# Reshaping a nanobody against a PIN-family toxin

The target is a bacterial protein of the PIN family, the putative toxin of a toxin-antitoxin system. The binder is a 121-residue nanobody.

Target sequence: MKVIIDTNVLLSAAWKDKTPEEVVLWILSQDDWEWVVSEDILTEYREVIHREKFGLDSEILDRWETIIRELTTLIDINIDIEFPRDKRDAKFLACALISQADYFITGDKDFSEAKKIINTTVISVSAFKNLVIQK

Starting nanobody: QVQLVESGGGLVQAGGSLRLSCAASGYTPEMLVAGWFRQAPGKEREGVAAMFSFGVSKLYADSVKGRFTISRDKGKNTVYLQMDSLKPEDTATYYCAARFARGGPVRYRQWGQGTQVTVSS

Folding the sequences together gives this model.
Amino acid sequence: MKVIIDTNVLLSAAWKDKTPEEVVLWILSQDDWEWVVSEDILTEYREVIHREKFGLDSEILDRWETIIRELTTLIDINIDIEFPRDKRDAKFLACALISQADYFITGDKDFSEAKKIINTTVISVSAFKNLVIQK
Amino acid sequence: QVQLVESGGGLVQAGGSLRLSCAASGYTPEMLVAGWFRQAPGKEREGVAAMFSFGVSKLYADSVKGRFTISRDKGKNTVYLQMDSLKPEDTATYYCAARFARGGPVRYRQWGQGTQVTVSS
Repeated sequence: MKVIIDTNVLLSAAWKDKTPEEVVLWILSQDDWEWVVSEDILTEYREVIHREKFGLDSEILDRWETIIRELTTLIDINIDIEFPRDKRDAKFLACALISQADYFITGDKDFSEAKKIINTTVISVSAFKNLVIQK
Repeated sequence: QVQLVESGGGLVQAGGSLRLSCAASGYTPEMLVAGWFRQAPGKEREGVAAMFSFGVSKLYADSVKGRFTISRDKGKNTVYLQMDSLKPEDTATYYCAARFARGGPVRYRQWGQGTQVTVSS
């Protein structure tokens, strides 16, 4: 099983919000699950978690830097596919298409146009916990 | 080469307690994620408990919540599973698993050999 995690979900986990942190821990603890990323996604992850306004503790930052570097599966995005309606999330949708990701964990987002070409289930953090972890 | 070694299993009466330990042998990088799994005969392996090494976040299977506690030693690559109020349905082989810093892509976890826990009624 392959999962893509939105940057906001990662940030919430790093803030120790209970449900996002539990979901990420569960994914990392499973033998047959992969947290998939691209270089563009990793660049966004690193940029966002280091923003001064979030004030994350340096020890927590070091651990999350190590996690996203060492415990993710890097997918090579070698095609130029556009998502004109969903430009902000294009890197995640491209990764979902190329990796054949099973889930994209994010907030309330409507990807009705992108869903015509991807088979990824777009799901909230709470829904993932309730329907995938606890089913 | 990293090896995980479980200990502390055995035979215990229902309502009893056991403490499992999992130690990494040799020189090891930092353990980032640790977990306990179990497998009873004729059943699939299931997750029992998991934790980040650096945080307070812990996960438990619903069947063990309130009875089992995962913990670790600061500064050591050692993880524990305290099992209280044991039931016959807790009878299984218990496995430690971990993901380490600088372990490369970890499609497979490092696994211990397993330790048997048998709870008699």

The site is mostly helical. One target stretch supplies E21, E22, L25, W26, L28 and S29, and another I60, R63, W64, T66, I67 and E70, with loop residues K16, D31, L71 and T73 nearby. Numbering is sequential along each chain, not an antibody scheme, and every substitution is in the nanobody.

All structures and binding outcomes here are computed, and none has been checked by experiment.

## F52P + R99N

F52, in CDR2, rests against target E21, V24, L25, L28, W64 and I67. R99, in CDR3, hydrogen-bonds to the target's L28 backbone and touches L71. Would F52P + R99N be a step backward?

Yes, predicted binding worsens sharply, and no reliable complex emerges. Proline probably cannot fill the hydrophobic space, and asparagine lacks arginine's reach. Either could be responsible.

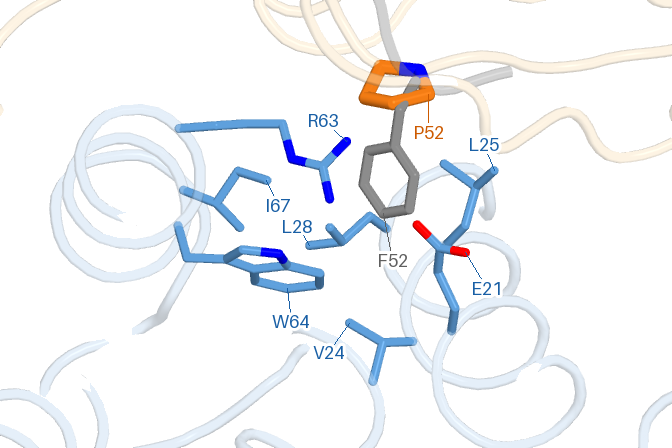
F52P beside target L25, L28, W64 and I67, with the old side chain gray, the new one orange and target residues blue. These views use one predicted model apiece and draw its polar contacts as dashes; the text counts only contacts that most of the models share.

## R102N + R109L

In CDR3, R102 grazes target E70. R109 hydrogen-bonds to the backbone of target L28, S29 and Q30 and forms a salt bridge with D31. Could R102N + R109L give a tighter hold?

Yes, the modelled hold is tighter, and this becomes the best design so far. N102 makes a backbone hydrogen bond with target E70, while L109 lies against D31 and makes one there too. Binder F54 gains target I60, and R99 adds packing on L28 and a bond to the Q30 backbone. R99 may be using room that R109 vacated.

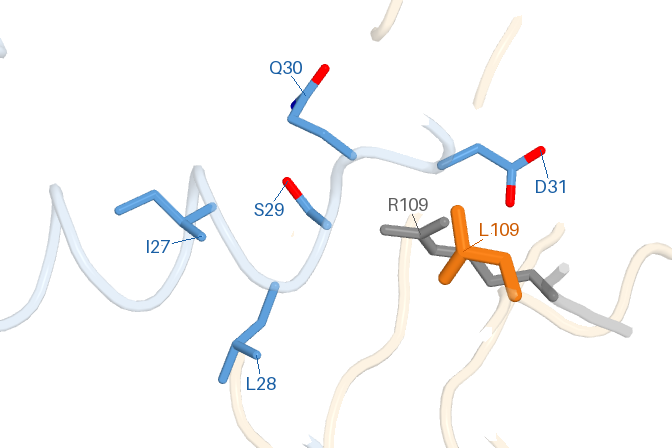
R109L beside target L28, S29, Q30 and D31.

## V33Q + L59F

V33, in CDR1, sits against target L28 and S29, and L59, in CDR2, against E22, L25 and W26. Is V33Q + L59F a stronger binder than the best design so far?

No, it is predicted to be much weaker, with no dependable pose. Glutamine may be too long and polar beside target L28, or phenylalanine too bulky beside W26.

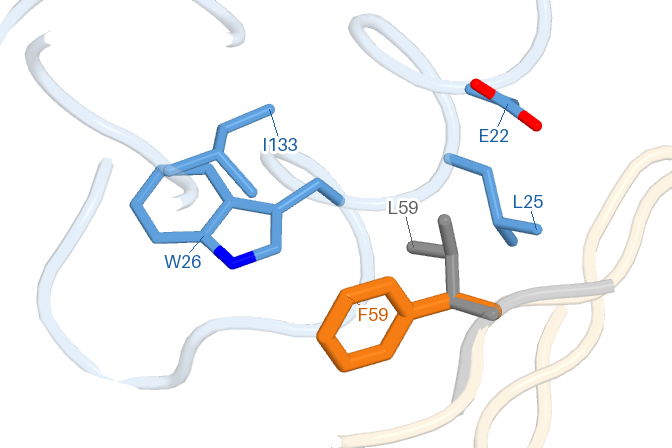
L59F overlaid on the earlier pose, near target E22, L25 and W26.

## F54N + G55W + R107K + L109I

In CDR2, F54 contacts target I60, R63, W64 and I67, and G55 brushes E21. In CDR3, R107 skims target T73 and L109 meets D31. Would these four substitutions set the binder back?

Yes, a long way, as the prediction no longer settles on a binding mode. Removing a ring from a hydrophobic patch and replacing glycine with tryptophan are the likelier causes.

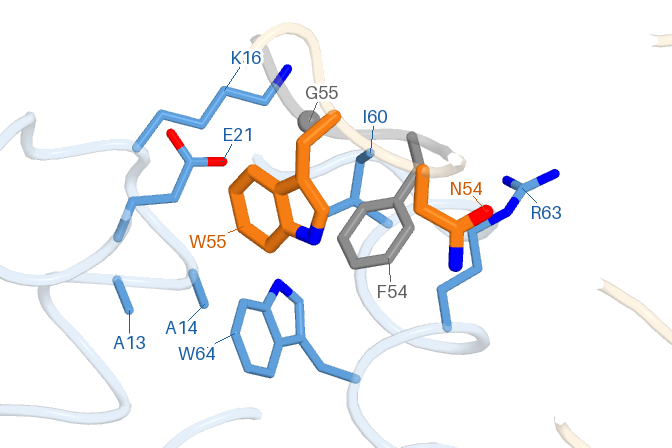
F54N and G55W overlaid on the earlier pose, near target K16, E21, I60 and W64.

## L32E + F54L

L32, in CDR1, touches target T66 and L71, while F54 covers the patch around W64. Could L32E + F54L tighten the grip?

No, the computed grip is far looser and the placement uncertain. Glutamate brings charge to a largely nonpolar spot, and leucine offers less surface than phenylalanine. Either could hurt.

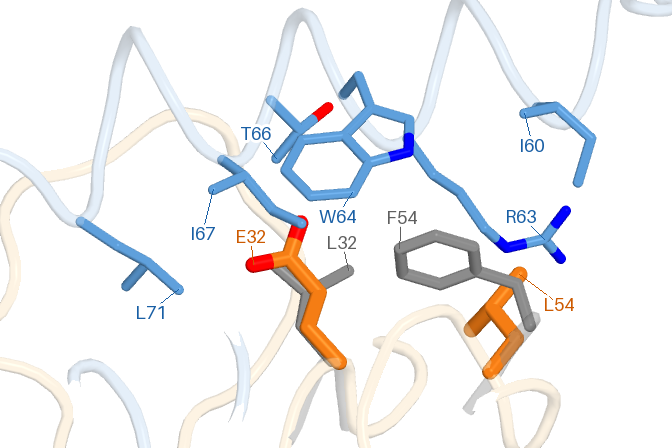
F54L and L32E overlaid on the earlier pose, near target W64, T66, I67 and L71.

## F54E + R107T

F54 lies among target I60, R63, W64 and I67, whereas R107 only just reaches T73. Does F54E + R107T make a stronger binder?

No, predicted binding is far weaker, without a credible pose. Glutamate might pair with target R63, but would put charge against hydrophobic neighbors. F54 is the likelier loss, though it is never changed alone.

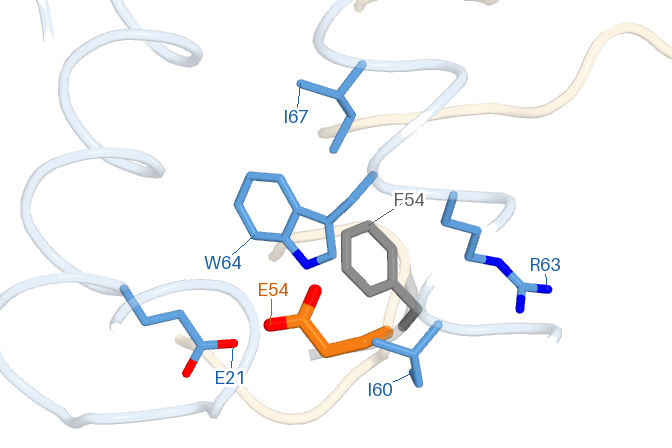
F54E overlaid on the earlier pose, near target I60, R63, W64 and I67.

## F52L + K58R

F52 spreads over target E21, V24, L25, L28, W64 and I67. K58, also in CDR2, lightly touches L25. Would F52L + K58R be a step backward?

No, it is a predicted step forward, and both substitutions are kept. L52 retains only target E21, L25 and W64, and R58 brushes E22. Binder L32 loses target L71, and framework W111 loses D31. The shrinking contacts do not explain the gain, though leucine may fit more comfortably.

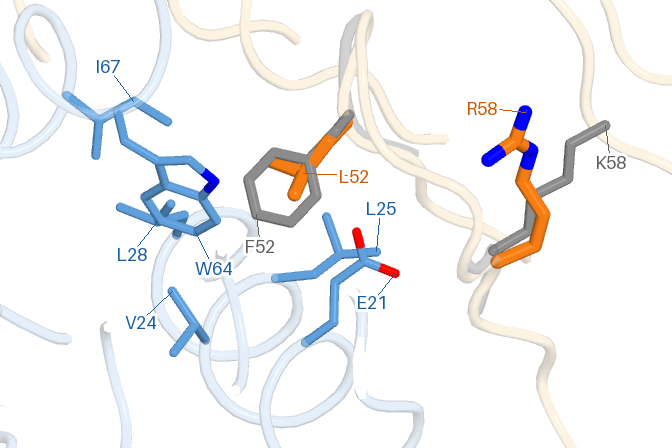
F52L and K58R with target E21, L25, L28 and W64.

## L32F + F100V + N102M + L109Q

L32 now leans on target T66. In CDR3, F100 grazes target L71, N102 makes its backbone bond with E70, and L109 rests on D31. Could this set give a tighter hold?

No, the expected hold is much looser, and the pose is unreliable. A ring at 32 may crowd the target helix, but three simultaneous CDR3 substitutions obscure the cause.

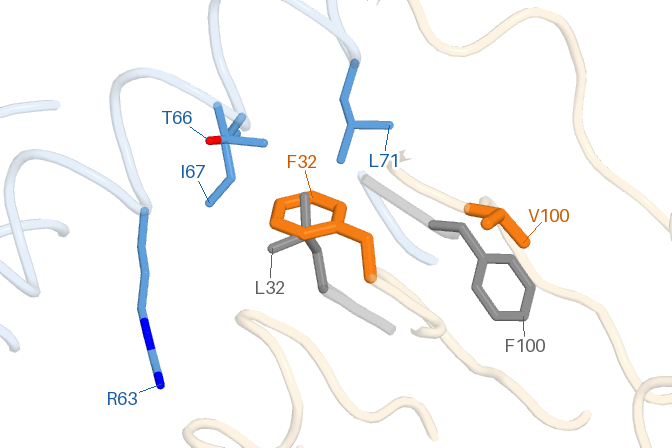
L32F and F100V near target R63, T66, I67 and L71.

## E30D + A50F + S57K + L59P

E30, in CDR1, forms a salt bridge with target R63. In CDR2, A50 touches target L25, S57 hydrogen-bonds to E21, and L59 contacts E22, L25 and W26. Is this variant stronger than the best design so far?

No, it is modelled as far weaker, with no convincing complex. Aspartate shortens the acid's reach, phenylalanine may collide with target L25, and proline could distort the binder's strand. These could outweigh any attraction between lysine and the target's glutamates.

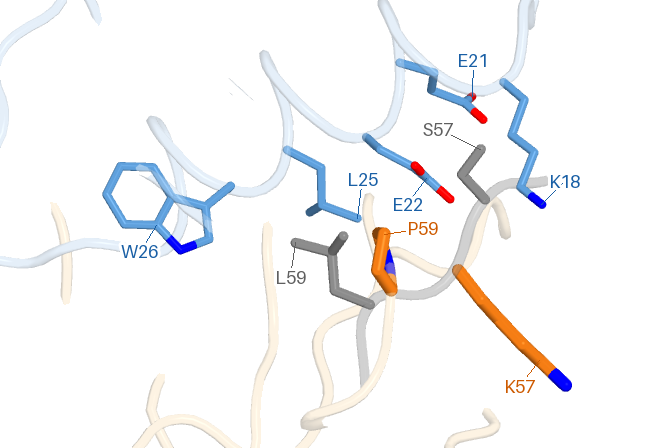
L59P and S57K overlaid on the earlier pose, near target E21, E22, L25 and W26.

## L32I + L109I

L32 contacts target T66, and L109 contacts D31. Would two isoleucines set the binder back?

Yes, predicted binding worsens. I32 trades target T66 for I67 and L71, I109 stays on D31, and binder A50 loses target L25. Branching closer to the backbone may shift how the nanobody sits.

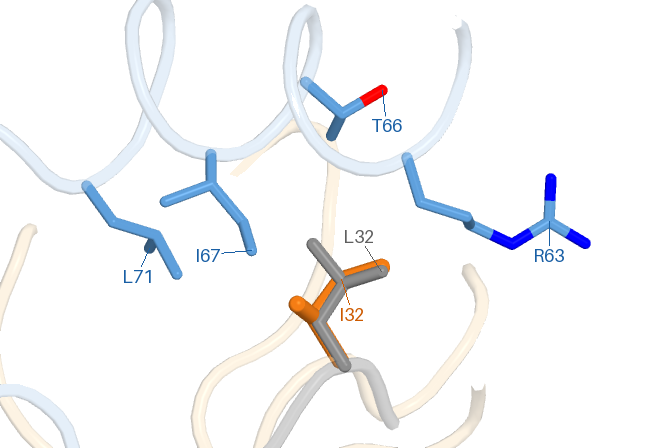
L32I beside target R63, T66, I67 and L71.

## L52F + R107Y

L52 touches target E21, L25 and W64, and R107 skims T73. Could L52F + R107Y strengthen the hold?

No, the computed hold loosens. F52 recovers target V24, L28 and I67, Y107 settles against T73, and binder L32 and W111 regain their earlier partners, but F54 loses target I60. The added contacts bring no net benefit. This fits a preference for leucine at 52, although R107Y could also be responsible.

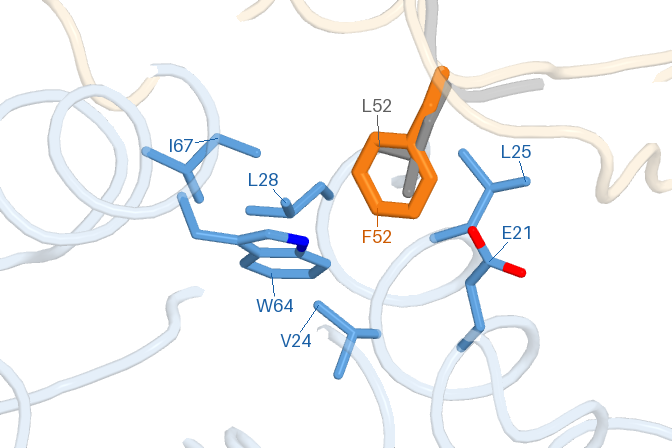
L52F among target E21, V24, L25, L28, W64 and I67.

## L59S + A101S

L59 spans target E22, L25 and W26, while A101, in CDR3, brushes T66 and E70. Does L59S + A101S bind more strongly?

No, it is predicted to be weaker. S59 reaches only target L25, S101 keeps the same faint contacts, and binder F54 loses target I60. Serine is probably too small and polar to replace leucine against W26.

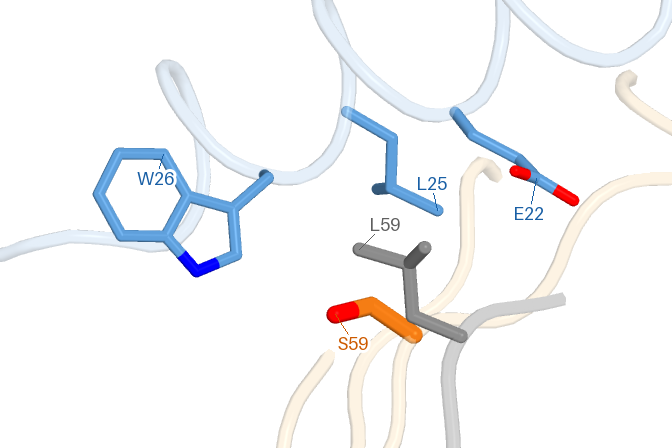
L59S beside target E22, L25 and W26.

## L32A + L52V

L32 rests on target T66, and L52 on E21, L25 and W64. Would trimming both be a step backward?

Yes, a large one in the prediction, which finds no trustworthy pose. The shorter side chains may leave gaps at the interface.

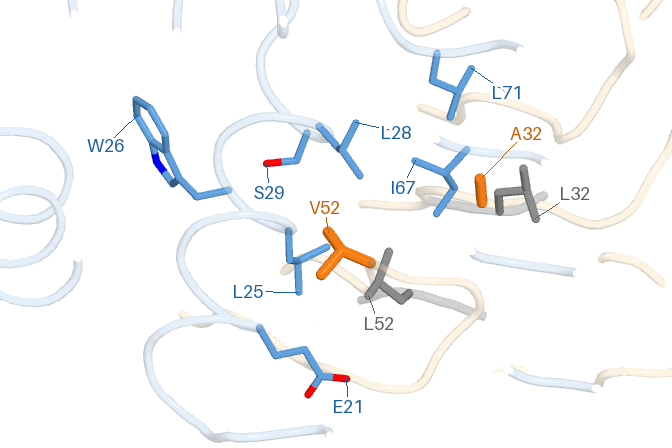
L52V and L32A overlaid on the earlier pose, near target E21, L25, I67 and L71.

## L52V + A101S

L52 reaches target E21, L25 and W64, and A101 has only glancing contact with T66 and E70. Could L52V + A101S grip more tightly?

No, the modelled grip is far looser, with no secure placement. The complex survived A101S alongside L59S, so valine is the main suspect. It may be too short to bridge target L25 and W64.

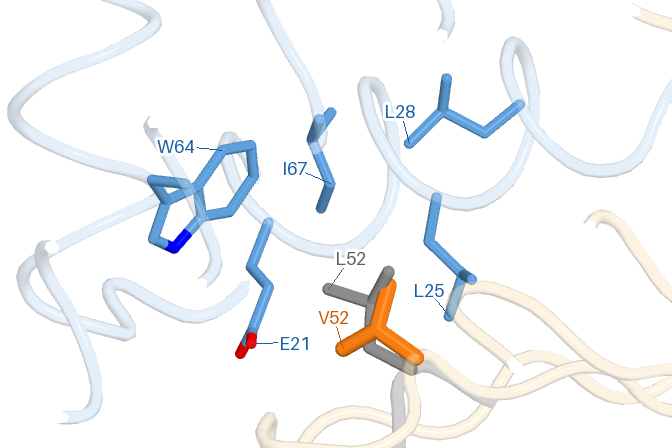
L52V near target E21, L25, L28, W64 and I67.

## M31I + S57A + R99K + V106S

M31, in CDR1, and V106, in CDR3, have no lasting target contact. S57 hydrogen-bonds to target E21. R99 bonds to the backbone of target L28 and Q30 and lies against L28 and L71. Is this variant stronger than the best design so far?

Yes, it is predicted to be stronger, and all four substitutions carry forward. A57 gives up the hydroxyl but keeps a backbone bond with target E21 and now also touches E22. K99 retains the L28 bond and L71 contact. S106 grazes target E70 and L71, I31 still has no steady partner, and R107 gains a hydrogen bond to T73. CDR3 may sit better, but no one substitution can take the credit.

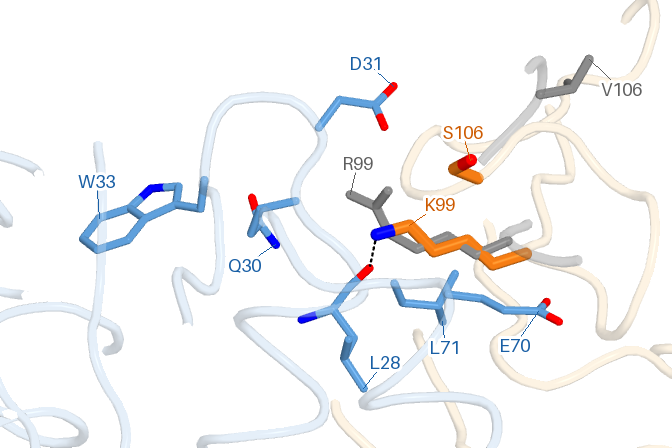
R99K and V106S near target L28, Q30, E70 and L71.

## G55S + Y108K

G55 brushes target K16 and E21, and Y108, in CDR3, brushes D31. Would G55S + Y108K be a step backward?

No, predicted binding more or less stands still, and neither is kept. S55 hydrogen-bonds to target E21, but binder V56 and A57 lose their backbone bonds with it, and V56 leaves target K16. K108 only grazes D31. The gain and losses seem to cancel.

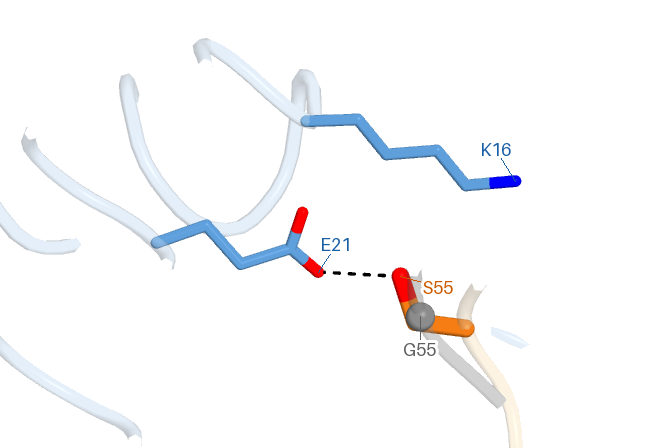
G55S beside target K16 and E21.

## G55S + G103I

G55 sits at the edge of target K16 and E21, while G103, in CDR3, makes no persistent contact. Could G55S + G103I give a tighter hold?

No, the computed hold stays similar, so the design is unchanged. I103 just reaches target E70. S55 again bonds to E21 while V56 and A57 lose the same contacts, suggesting that serine itself causes this exchange.

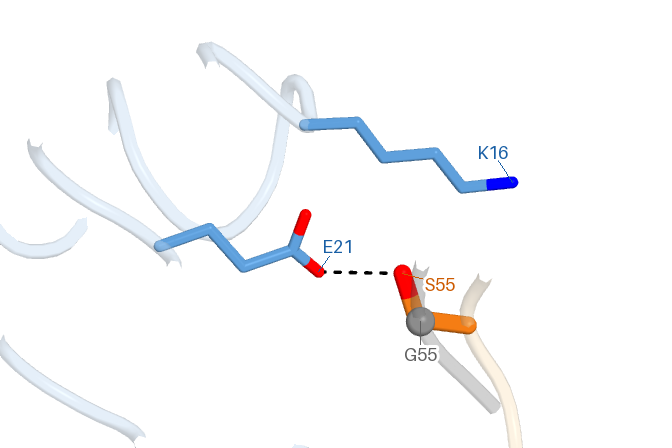
G55S with target residues K16 and E21.

## The final design

The best design overall combines R102N + R109L, F52L + K58R and M31I + S57A + R99K + V106S. It has a confidently modelled interface and is predicted to bind far better than the start.

Final nanobody: QVQLVESGGGLVQAGGSLRLSCAASGYTPEILVAGWFRQAPGKEREGVAAMLSFGVARLYADSVKGRFTISRDKGKNTVYLQMDSLKPEDTATYYCAAKFANGGPSRYLQWGQGTQVTVSS

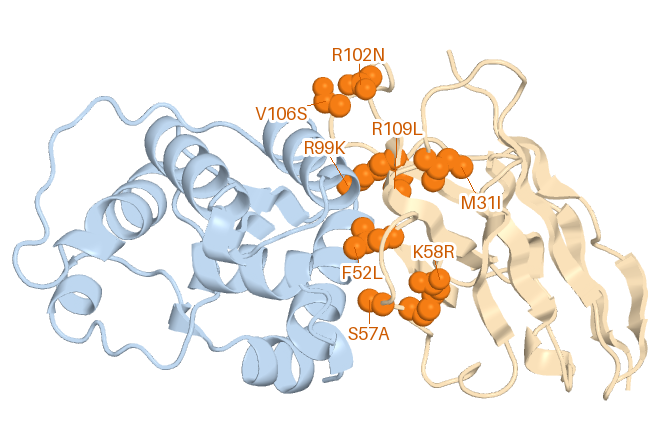
The final complex, with the target pale blue, the binder pale orange and the side chains that differ from the start as orange spheres.

## What this target wants

The predictions favor a hydrophobic center of well-matched side chains. Binder L52 sits between target L25 and W64, F54 covers I60, R63, W64 and I67, and L59 lies across L25 and W26. Small V33 and A50 meet target L28 and L25 respectively. Leucine also fares best at 32, where it ends up against target R63.

Around that center, they favor an acid at binder 30 for target R63, and backbone bonds from V56 and A57 to E21. In CDR3, long basic side chains suit 99, which reaches the target's L28 backbone, and 107, which pairs with E34 and bonds to T73. N102 and L109 add backbone bonds with target E70 and D31.

Since substitutions always came in groups, each preference is an inference. Still, the predictions argue against proline or valine at 52, replacing F54 or L59, and putting charge into the hydrophobic center. Extra contacts count for little if the rest of the interface shifts to make them.